A tyrosine on a loop, with a glycine on one side and an alanine and another glycine on the other, is the landmark of this site. It belongs to the target, a clan AA aspartic protease from an unclassified Bacteroidota bacterium; the sequence shown may be only one of its domains. Every structure here is a computed model, and every change in binding is a model's prediction rather than an observation.

Target: MPETKEAPRLTRNPDDCMGEIRAAMQLENADDRAVFERGYAGEDEIRTVETEGVVDTGSRPGLVIPRGLADRLGVRTQHTTEVGYADGRTATLDVVGPINVTIEERTIVVDAFVLPEDGVPLIGQIVLERLDLRADCAEQRLVAPPESPDGPVLPIR

Starting binder, a 92-residue minibinder: SEALEVAEESLRFMRYIYENGEEYSEEIDEKFREYSRRLVRLVNNPEIDLSYLGYLFLRFADAEDRDEAEYYLREVVEYLEFIVRALRRAGQ

Computed backbone of the complex, before any changes:
């Protein structure tokens, strides 16, 4: 997938995260994983993609991926929804999943909105919150908060 | 072919389960895992998605009520019918 051009910095304020933060992530078809774990299919049938996403805390749905990546994962369309862009336009996007998302050795399950065009995956605030990761403007990367340096707080099963 | 024979055997079993209104059980699960293992080994056909078959059965196994269970069991039967047709078309 082609890399998007980073937006230029307007100021050098330590609290102003103007730079583009990117993170490596593994995406895995969560249904394939579950099917394998139940003994209904082989491990080599689990569809997985290694990619890079751009951190975008303005992205409400959490994870946004291009259609080609969704196709490689083989994830199912769960529903569609209308989304609004900053310029006032709206669009109807597929929501696909479930997807196991791993960033910095932390894993959660989410659905993703599908971009109708090719583009760079976006890592939204919901993903960061559930992984218990924060954007570090000085280091230009995702980091664990001091209160949970070894991983996210496990959800109640 | 051996793949077709396993697919037909699997279809007969799952159709029987569906027609008799049987509920998910460990015995049914064990039989399905056995069929899945054989199909994974024997089927080499790009039209057939064995992971999807497994997904349908998983939804049957984990169904929250009888209507959902019946829906997914029917889907399993229908996809096995497709698998059998696809294998026959390919001469497998």
């Amino acid at each position: 997938m082609p890399e998007t051009k980073e937006a230029p910095r307007l100021t050098r304020n330590p609290d102003d995260c103007m730079g583009e933060i990117r993170a490596a992530m593994q995406l895995e078809n969560a249904d394939d994983r579950a099917v394998f774990e139940r003994g209904y299919a082989g491990e080599d049938e689990i569809r997985t993609v290694e990619t890079e996403g751009v951190v975008d805390t303005g992205s409400r749905p959490g994870l946004v991926i291009p259609r080609g990546l969704a196709d490689r994962l083989g994830v199912r369309t769960q529903h569609t929804t209308e989304v609004g862009y900053a310029d006032g336009r709206t669009a109807t996007l597929d929501v696909v999943g479930p997807i196991n998302v791993t960033i910095e050795e932390r894993t959660i399950v989410v659905d993703a909105f599908v971009l109708p065009e090719d583009g760079v995956p976006l890592i939204g605030q919901i993903v960061l919150e559930r992984l218990d990761l924060r954007a570090d403007c000085a280091e230009q990367r995702l980091v664990a908060p001091p209160e949970s340096p070894d991983g996210p707080v496990l959800p109640i099963r | 072919s051996e793949a077709l024979e396993v697919a037909e055997e699997s279809l007969r079993f799952m159709r029987y389960i569906y027609e008799n209104g049987e509920e998910y059980s460990e015995e049914i699960d064990e039989k399905f895992r056995e069929y899945s293992r054989r199909l994974v080994r024997l089927v080499n056909n790009p039209e057939i998605d064995l992971s999807y078959l497994g997904y349908l059965f998983l939804r049957f196994a984990d169904a929250e009520d009888r209507d959902e269970a019946e829906y997914y069991l029917r889907e399993v039967v229908e996809y096995l019918e497709f698998i059998v047709r696809a294998l026959r078309r390919a001469g497998q």

The landmark is the target's Tyr40. Around it lie the target's Ala34, Val35 and Arg38 on a helix, and beyond them the acidic pair Asp31 and Asp32 and the basic Arg47 and Arg76. The binder meets this surface with two helices. On helix 2, Asp29, Phe32, Arg33 and Ser36 gather around the target's Tyr40. On helix 3, Phe57 and Leu58 reach the same tyrosine, Asp62 pairs with the target's Arg38, and Tyr52 and Tyr55 lie against the target's Arg76. This starting binder is the first reference.

The first step takes Asp29→Pro/Val40→Ile, both on helix 2. Asp29 forms a salt bridge with the target's Arg38 and a hydrogen bond to its Tyr40; Val40 only grazes the target's Ala41, Gly42 and Glu45. The outcome is a large predicted loss, and the reference stays. The model cannot place either new side chain with confidence. A likely reason is the proline, which fits poorly inside a helix and carries no charge to offer Arg38.

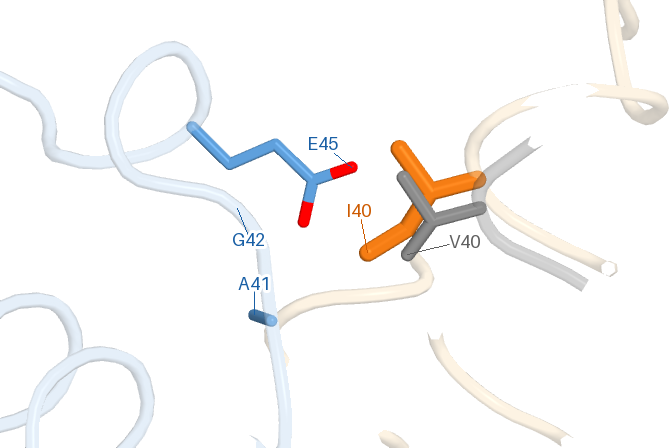
Close-up of Val40→Ile with the target's Ala41, Gly42 and Glu45; the old side chain is gray, the new one orange and the target's residues blue. Here and below, any dashes link polar atoms that lie close in one sampled model; the description keeps to bonds found in a majority of the models.

Next comes Tyr24→Ser/Arg33→Lys. Tyr24, in a loop, has slight contact with the target's Arg38 and Tyr40, while Arg33 on helix 2 lies against the target's Gly39 and Tyr40. Predicted binding is essentially unchanged, so the reference is kept. Ser24 has no steady contact, but Lys33 covers the same two target residues as the arginine did. Both are long and positively charged, which probably makes them near equivalents here.

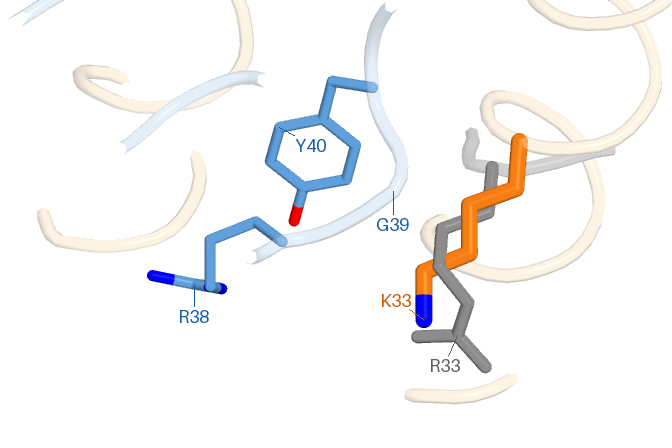
Close-up of Arg33→Lys with the target's Arg38, Gly39 and Tyr40.

The following step moves to helix 3 with Phe57→Tyr/Ala61→Pro. Phe57 rests against the target's Tyr40; Ala61 touches Arg38 and Tyr40 only lightly. Binding is expected to suffer badly, and the reference does not change. Neither new residue has a trustworthy position in the model. Proline in mid-helix is the likelier culprit, though the pair was not separated.

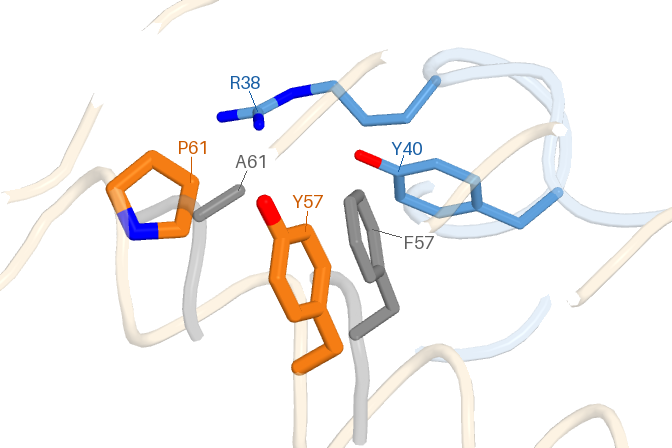
Close-up of Phe57→Tyr/Ala61→Pro with the target's Arg38 and Tyr40.

Ser36→Ile/Asp62→Glu is the next step. Ser36 sits on helix 2, where it hydrogen-bonds to the backbone of the target's Tyr40 and rests against that residue; Asp62 on helix 3 holds the salt bridge with the target's Arg38. Predicted binding is weaker, and the reference stands. Glu62 keeps the salt bridge, and Ile36 still lies against Tyr40 but has lost the hydrogen bond. Isoleucine's side chain cannot make one, which may account for the loss.

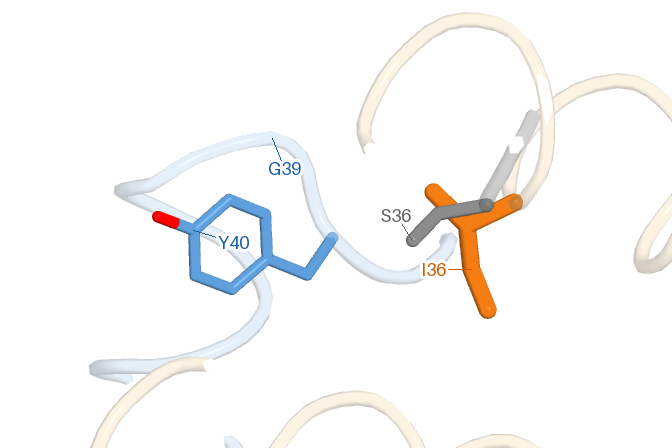
Close-up of Ser36→Ile with the target's Gly39 and Tyr40.

Now Asp49→Glu/Leu58→Phe. Asp49, in the loop before helix 3, has only slight contact with the target's Arg47, whereas Leu58 on helix 3 lies against the target's Ala34, Arg38 and Tyr40. This mutation pair brings a large predicted loss, and the reference remains. Glu49 actually gains a salt bridge with Arg47, while Phe58 keeps Arg38 and Tyr40 but gives up Ala34. The bulky ring may be too large for the space leucine filled.

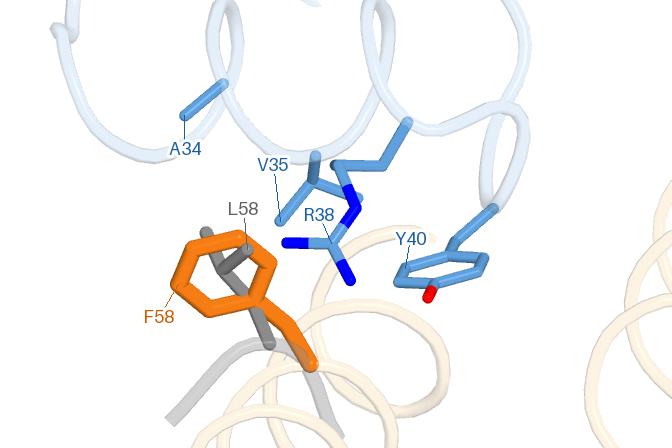
Close-up of Leu58→Phe with the target's Ala34, Val35, Arg38 and Tyr40.

The next step tries Arg33→Lys/Leu58→Met, at two positions already described: Arg33 against the target's Gly39 and Tyr40, Leu58 against Ala34, Arg38 and Tyr40. Here there is a predicted gain, and the double mutant becomes the reference. Lys33 holds the arginine's contacts. Met58 keeps all of leucine's and adds the target's Val35, although Ser36 no longer rests against Tyr40. Methionine's long, flexible, greasy side chain plausibly suits this patch, but the two mutations were not tested apart.

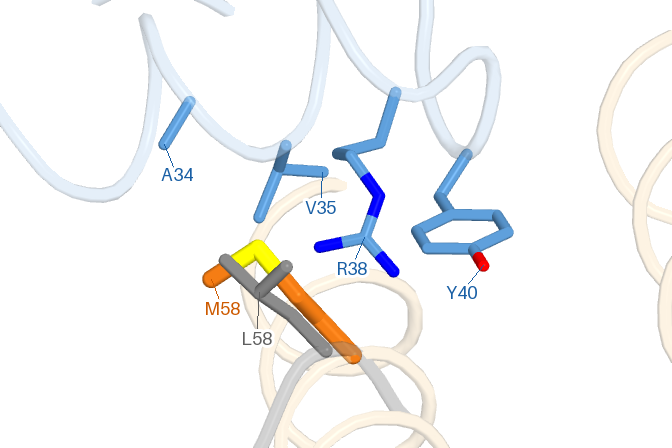
Close-up of Leu58→Met with the target's Ala34, Val35, Arg38 and Tyr40.

Ser51→Asn/Tyr55→Gln follows, both on helix 3. Ser51 hydrogen-bonds to the target's Asp32, and Tyr55 lies against Asp31 and Arg76. Binding is expected to be hurt severely; the reference holds. Asn51 keeps its bond to Asp32 and adds one to the backbone of Glu45. Gln55, however, touches only Val35, and the contacts of Asp49 with Arg47 and of Tyr52 with Arg76 disappear as well. Losing the broad aromatic ring at 55 is a reasonable suspect.

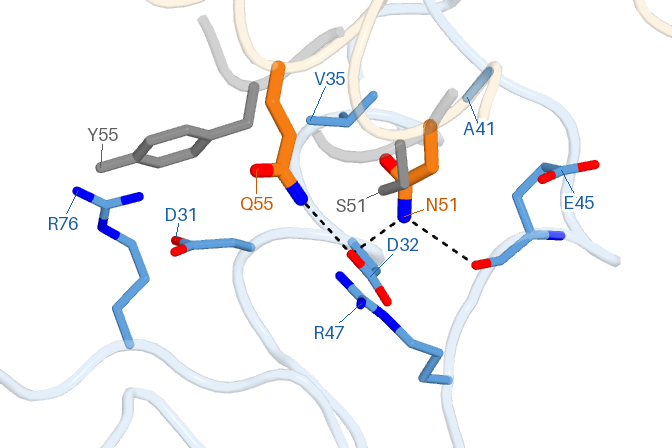
Close-up of Ser51→Asn/Tyr55→Gln with the target's Asp31, Asp32, Val35, Ala41, Glu45, Arg47 and Arg76.

Lys31→Arg/Tyr52→Asp comes next. Lys31 on helix 2 has no steady contact with the target; Tyr52 on helix 3 lies against Arg76. The pair is expected to help, and it is carried forward as the reference. Arg31 still touches nothing steadily. Asp52 forms salt bridges with both Arg47 and Arg76, at the price of sitting near the like-charged Asp32. Ser51 now hydrogen-bonds to the backbone of Glu45 instead of to Asp32. A negative charge facing two arginines probably explains much of the gain.

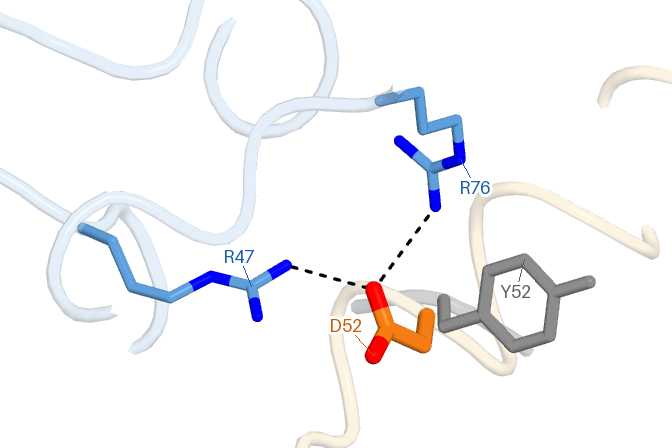
Close-up of Tyr52→Asp with the target's Arg47 and Arg76.

With that reference, the next step is Ser51→Asn/Ala61→Glu. Ser51 rests on the target's Asp32 and bonds to the backbone of Glu45; Ala61 only skims Arg38 and Tyr40. There is a large predicted loss, so the reference stays. On paper the new contacts look good: Asn51 keeps the old ones and adds packing on Glu45, and Glu61 gains a salt bridge with Arg38 and a hydrogen bond to Tyr40. Yet Ser36 loses its bond to Tyr40's backbone and Val40 its contact with Gly42. Those losses may matter, but the contacts do not settle it.

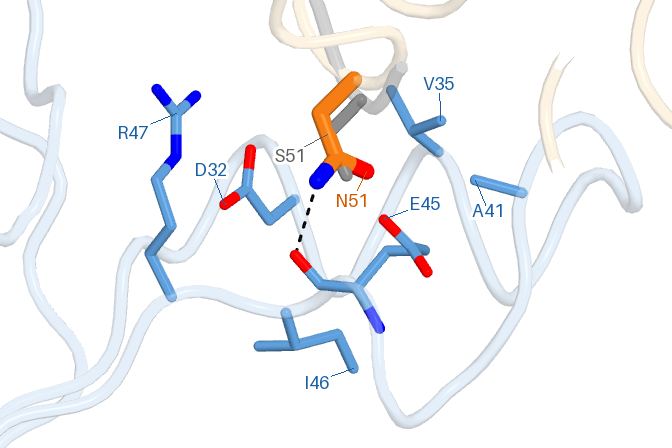
Close-up of Ser51→Asn with the target's Asp32, Val35, Ala41, Glu45, Ile46 and Arg47.

Phe32→Gln/Ser51→Met is tried next. Phe32, on helix 2, lies against the target's Tyr40, and Ser51 has the contacts just described. Predicted binding is far weaker, and the reference is unchanged. Met51 spreads over Asp32, Val35, Ala41, Glu45 and Ile46 but gives up the hydrogen bond to Glu45's backbone. Gln32 has no steady contact at all. The missing aromatic partner for Tyr40 is a likely part of the cost.

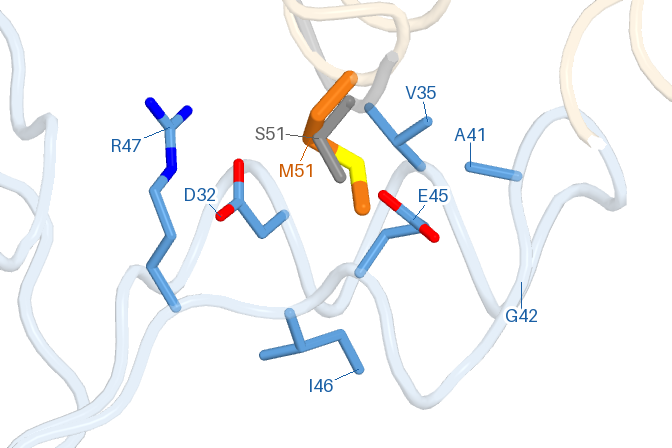
Close-up of Ser51→Met with the target's Asp32, Val35, Ala41, Gly42, Glu45, Ile46 and Arg47.

The next pair is Asp49→Leu/Gly54→Val. Asp49 now has a salt bridge with the target's Arg47, and Gly54, on helix 3, lies close to Val35 and Tyr40 with only faint contact. Binding is expected to be hurt badly, leaving the reference in place. The model gives no reliable placement for either new side chain. Leucine has no charge with which to pair Arg47, a probable contributor.

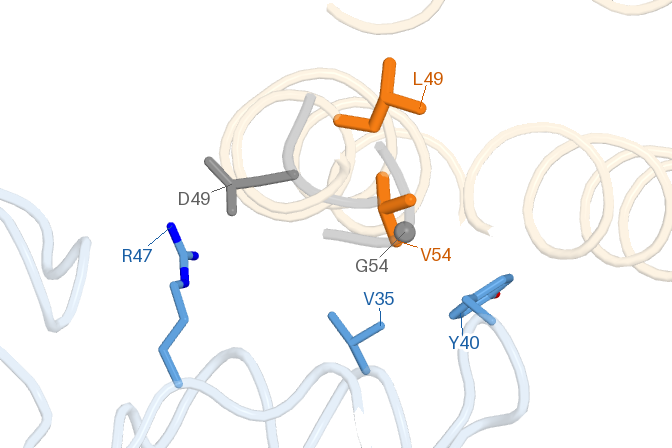
Close-up of Asp49→Leu/Gly54→Val with the target's Val35, Tyr40 and Arg47.

Lys33→Arg/Ser51→Asn then restores the original arginine on helix 2 and places asparagine at 51 on helix 3. Lys33 covers the target's Gly39 and Tyr40; Ser51 touches Asp32 and bonds to Glu45's backbone. The result is a predicted loss, smaller than the last, and the reference stays. Arg33 makes the lysine's contacts, and Asn51 keeps the serine's while adding Glu45. Tyr55 loses its touch on Val35, but the contacts give no clear reason for the drop.

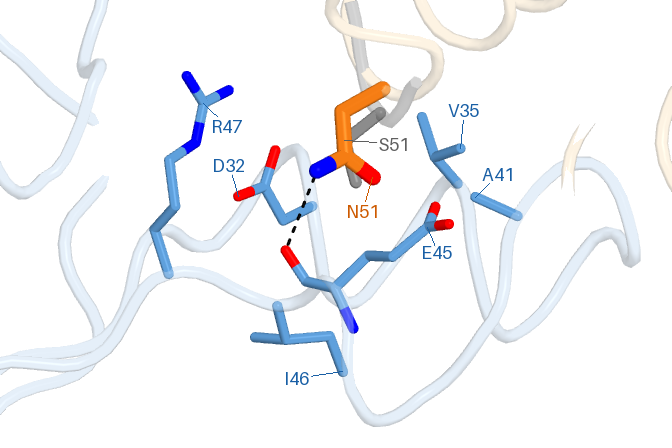
Close-up of Ser51→Asn with the target's Asp32, Val35, Ala41, Glu45, Ile46 and Arg47.

Gly54→Phe/Phe57→Trp enlarges two neighbors on helix 3. Gly54 barely meets the target's Val35 and Tyr40, and Phe57 lies against Tyr40. A large predicted loss follows, and the reference is retained. Phe54 presses on Val35, Tyr40 and Ala41, and Trp57 still covers Tyr40. Meanwhile Val40 loses Gly42, and Ser51 leaves Asp32. The added bulk may be pushing good contacts aside.

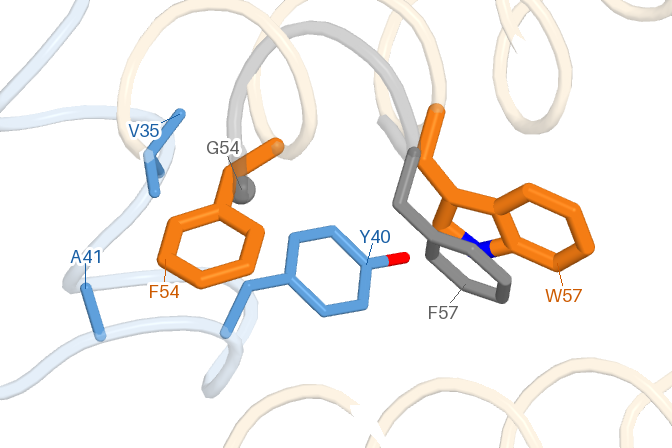
Close-up of Gly54→Phe/Phe57→Trp with the target's Val35, Tyr40 and Ala41.

On helix 2, the next step is Lys33→Pro/Val40→Glu. Lys33 lies against the target's Gly39 and Tyr40, Val40 against Gly42. Predicted binding is much weaker, and the reference survives. Neither replacement has a dependable pose. Proline is again inside a helix and lacks lysine's long side chain, so it is the simplest suspect.

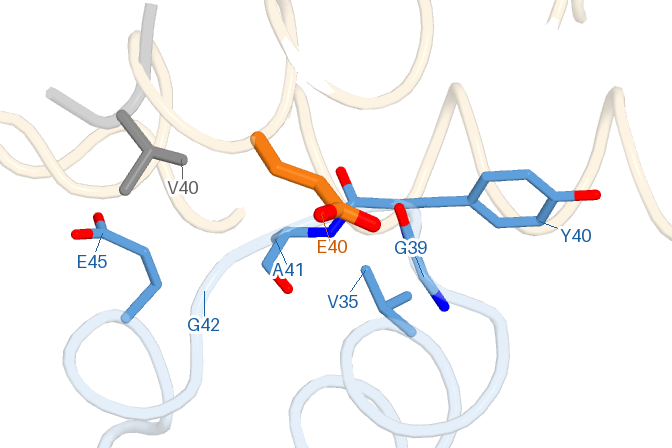
Close-up of Val40→Glu, laid onto the earlier design's pose, with the target's Val35, Gly39, Tyr40, Ala41, Gly42 and Glu45.

Leu50→Tyr/Tyr55→Val returns to helix 3. Leu50, at the start of that helix, only brushes the target's Ala41 and Glu45; Tyr55 spans Asp31, Val35 and Arg76. The pair is expected to hurt, and the reference is not replaced. Tyr50 gains packing on Val35, Ala41 and Glu45 plus a hydrogen bond to Glu45's backbone, a bond Ser51 gives up. Val55 reaches only Asp31. Its small side chain probably cannot replace the tyrosine's reach.

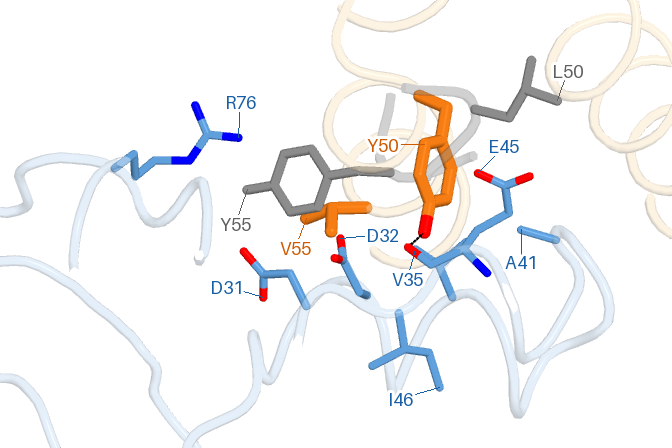
Close-up of Leu50→Tyr/Tyr55→Val with the target's Asp31, Asp32, Val35, Ala41, Glu45, Ile46 and Arg76.

The best design is therefore the reference set by Lys31→Arg/Tyr52→Asp, which also carries Arg33→Lys/Leu58→Met. Its predicted binding is far stronger than the starting binder's.

Final binder: SEALEVAEESLRFMRYIYENGEEYSEEIDERFKEYSRRLVRLVNNPEIDLSDLGYLFMRFADAEDRDEAEYYLREVVEYLEFIVRALRRAGQ

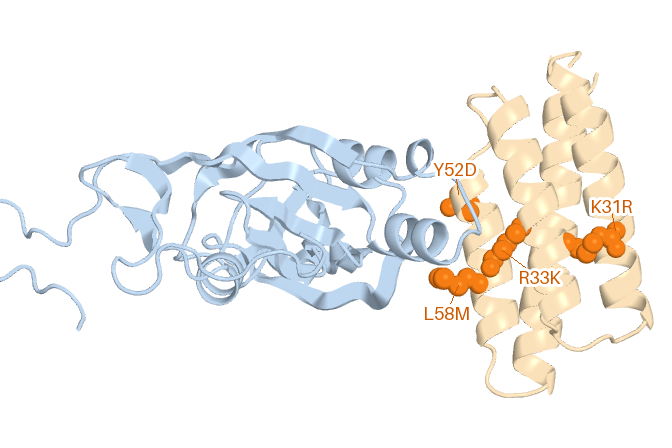
The whole final complex, with the target pale blue, the binder pale orange and the side chains that differ from the start shown as orange spheres.

Taken together, the predictions favor a binder that surrounds the target's Tyr40 and answers its arginines with acids. Around Tyr40, they favor aromatic rings at 32 and 57, a long basic residue at 33, and a small hydrogen-bonding serine at 36. Position 58 seems to want a flexible hydrophobic side chain, with methionine favored over leucine and phenylalanine doing poorly, though always alongside another mutation. Acids suit 52, facing Arg47 and Arg76, and 62, facing Arg38; aspartate at 49 also pairs with Arg47, and neither replacement there fared well. Tyrosine is the best choice seen at 55, and serine at 51, where asparagine and methionine add contacts yet appear only in losing pairs. What to avoid is clearest for proline within the helices, since all three pairs containing it are predicted to be far worse. Bulk at 54 also looks risky. More contacts alone do not ensure stronger predicted binding, and because mutations came in pairs, most of these single-position lessons remain provisional.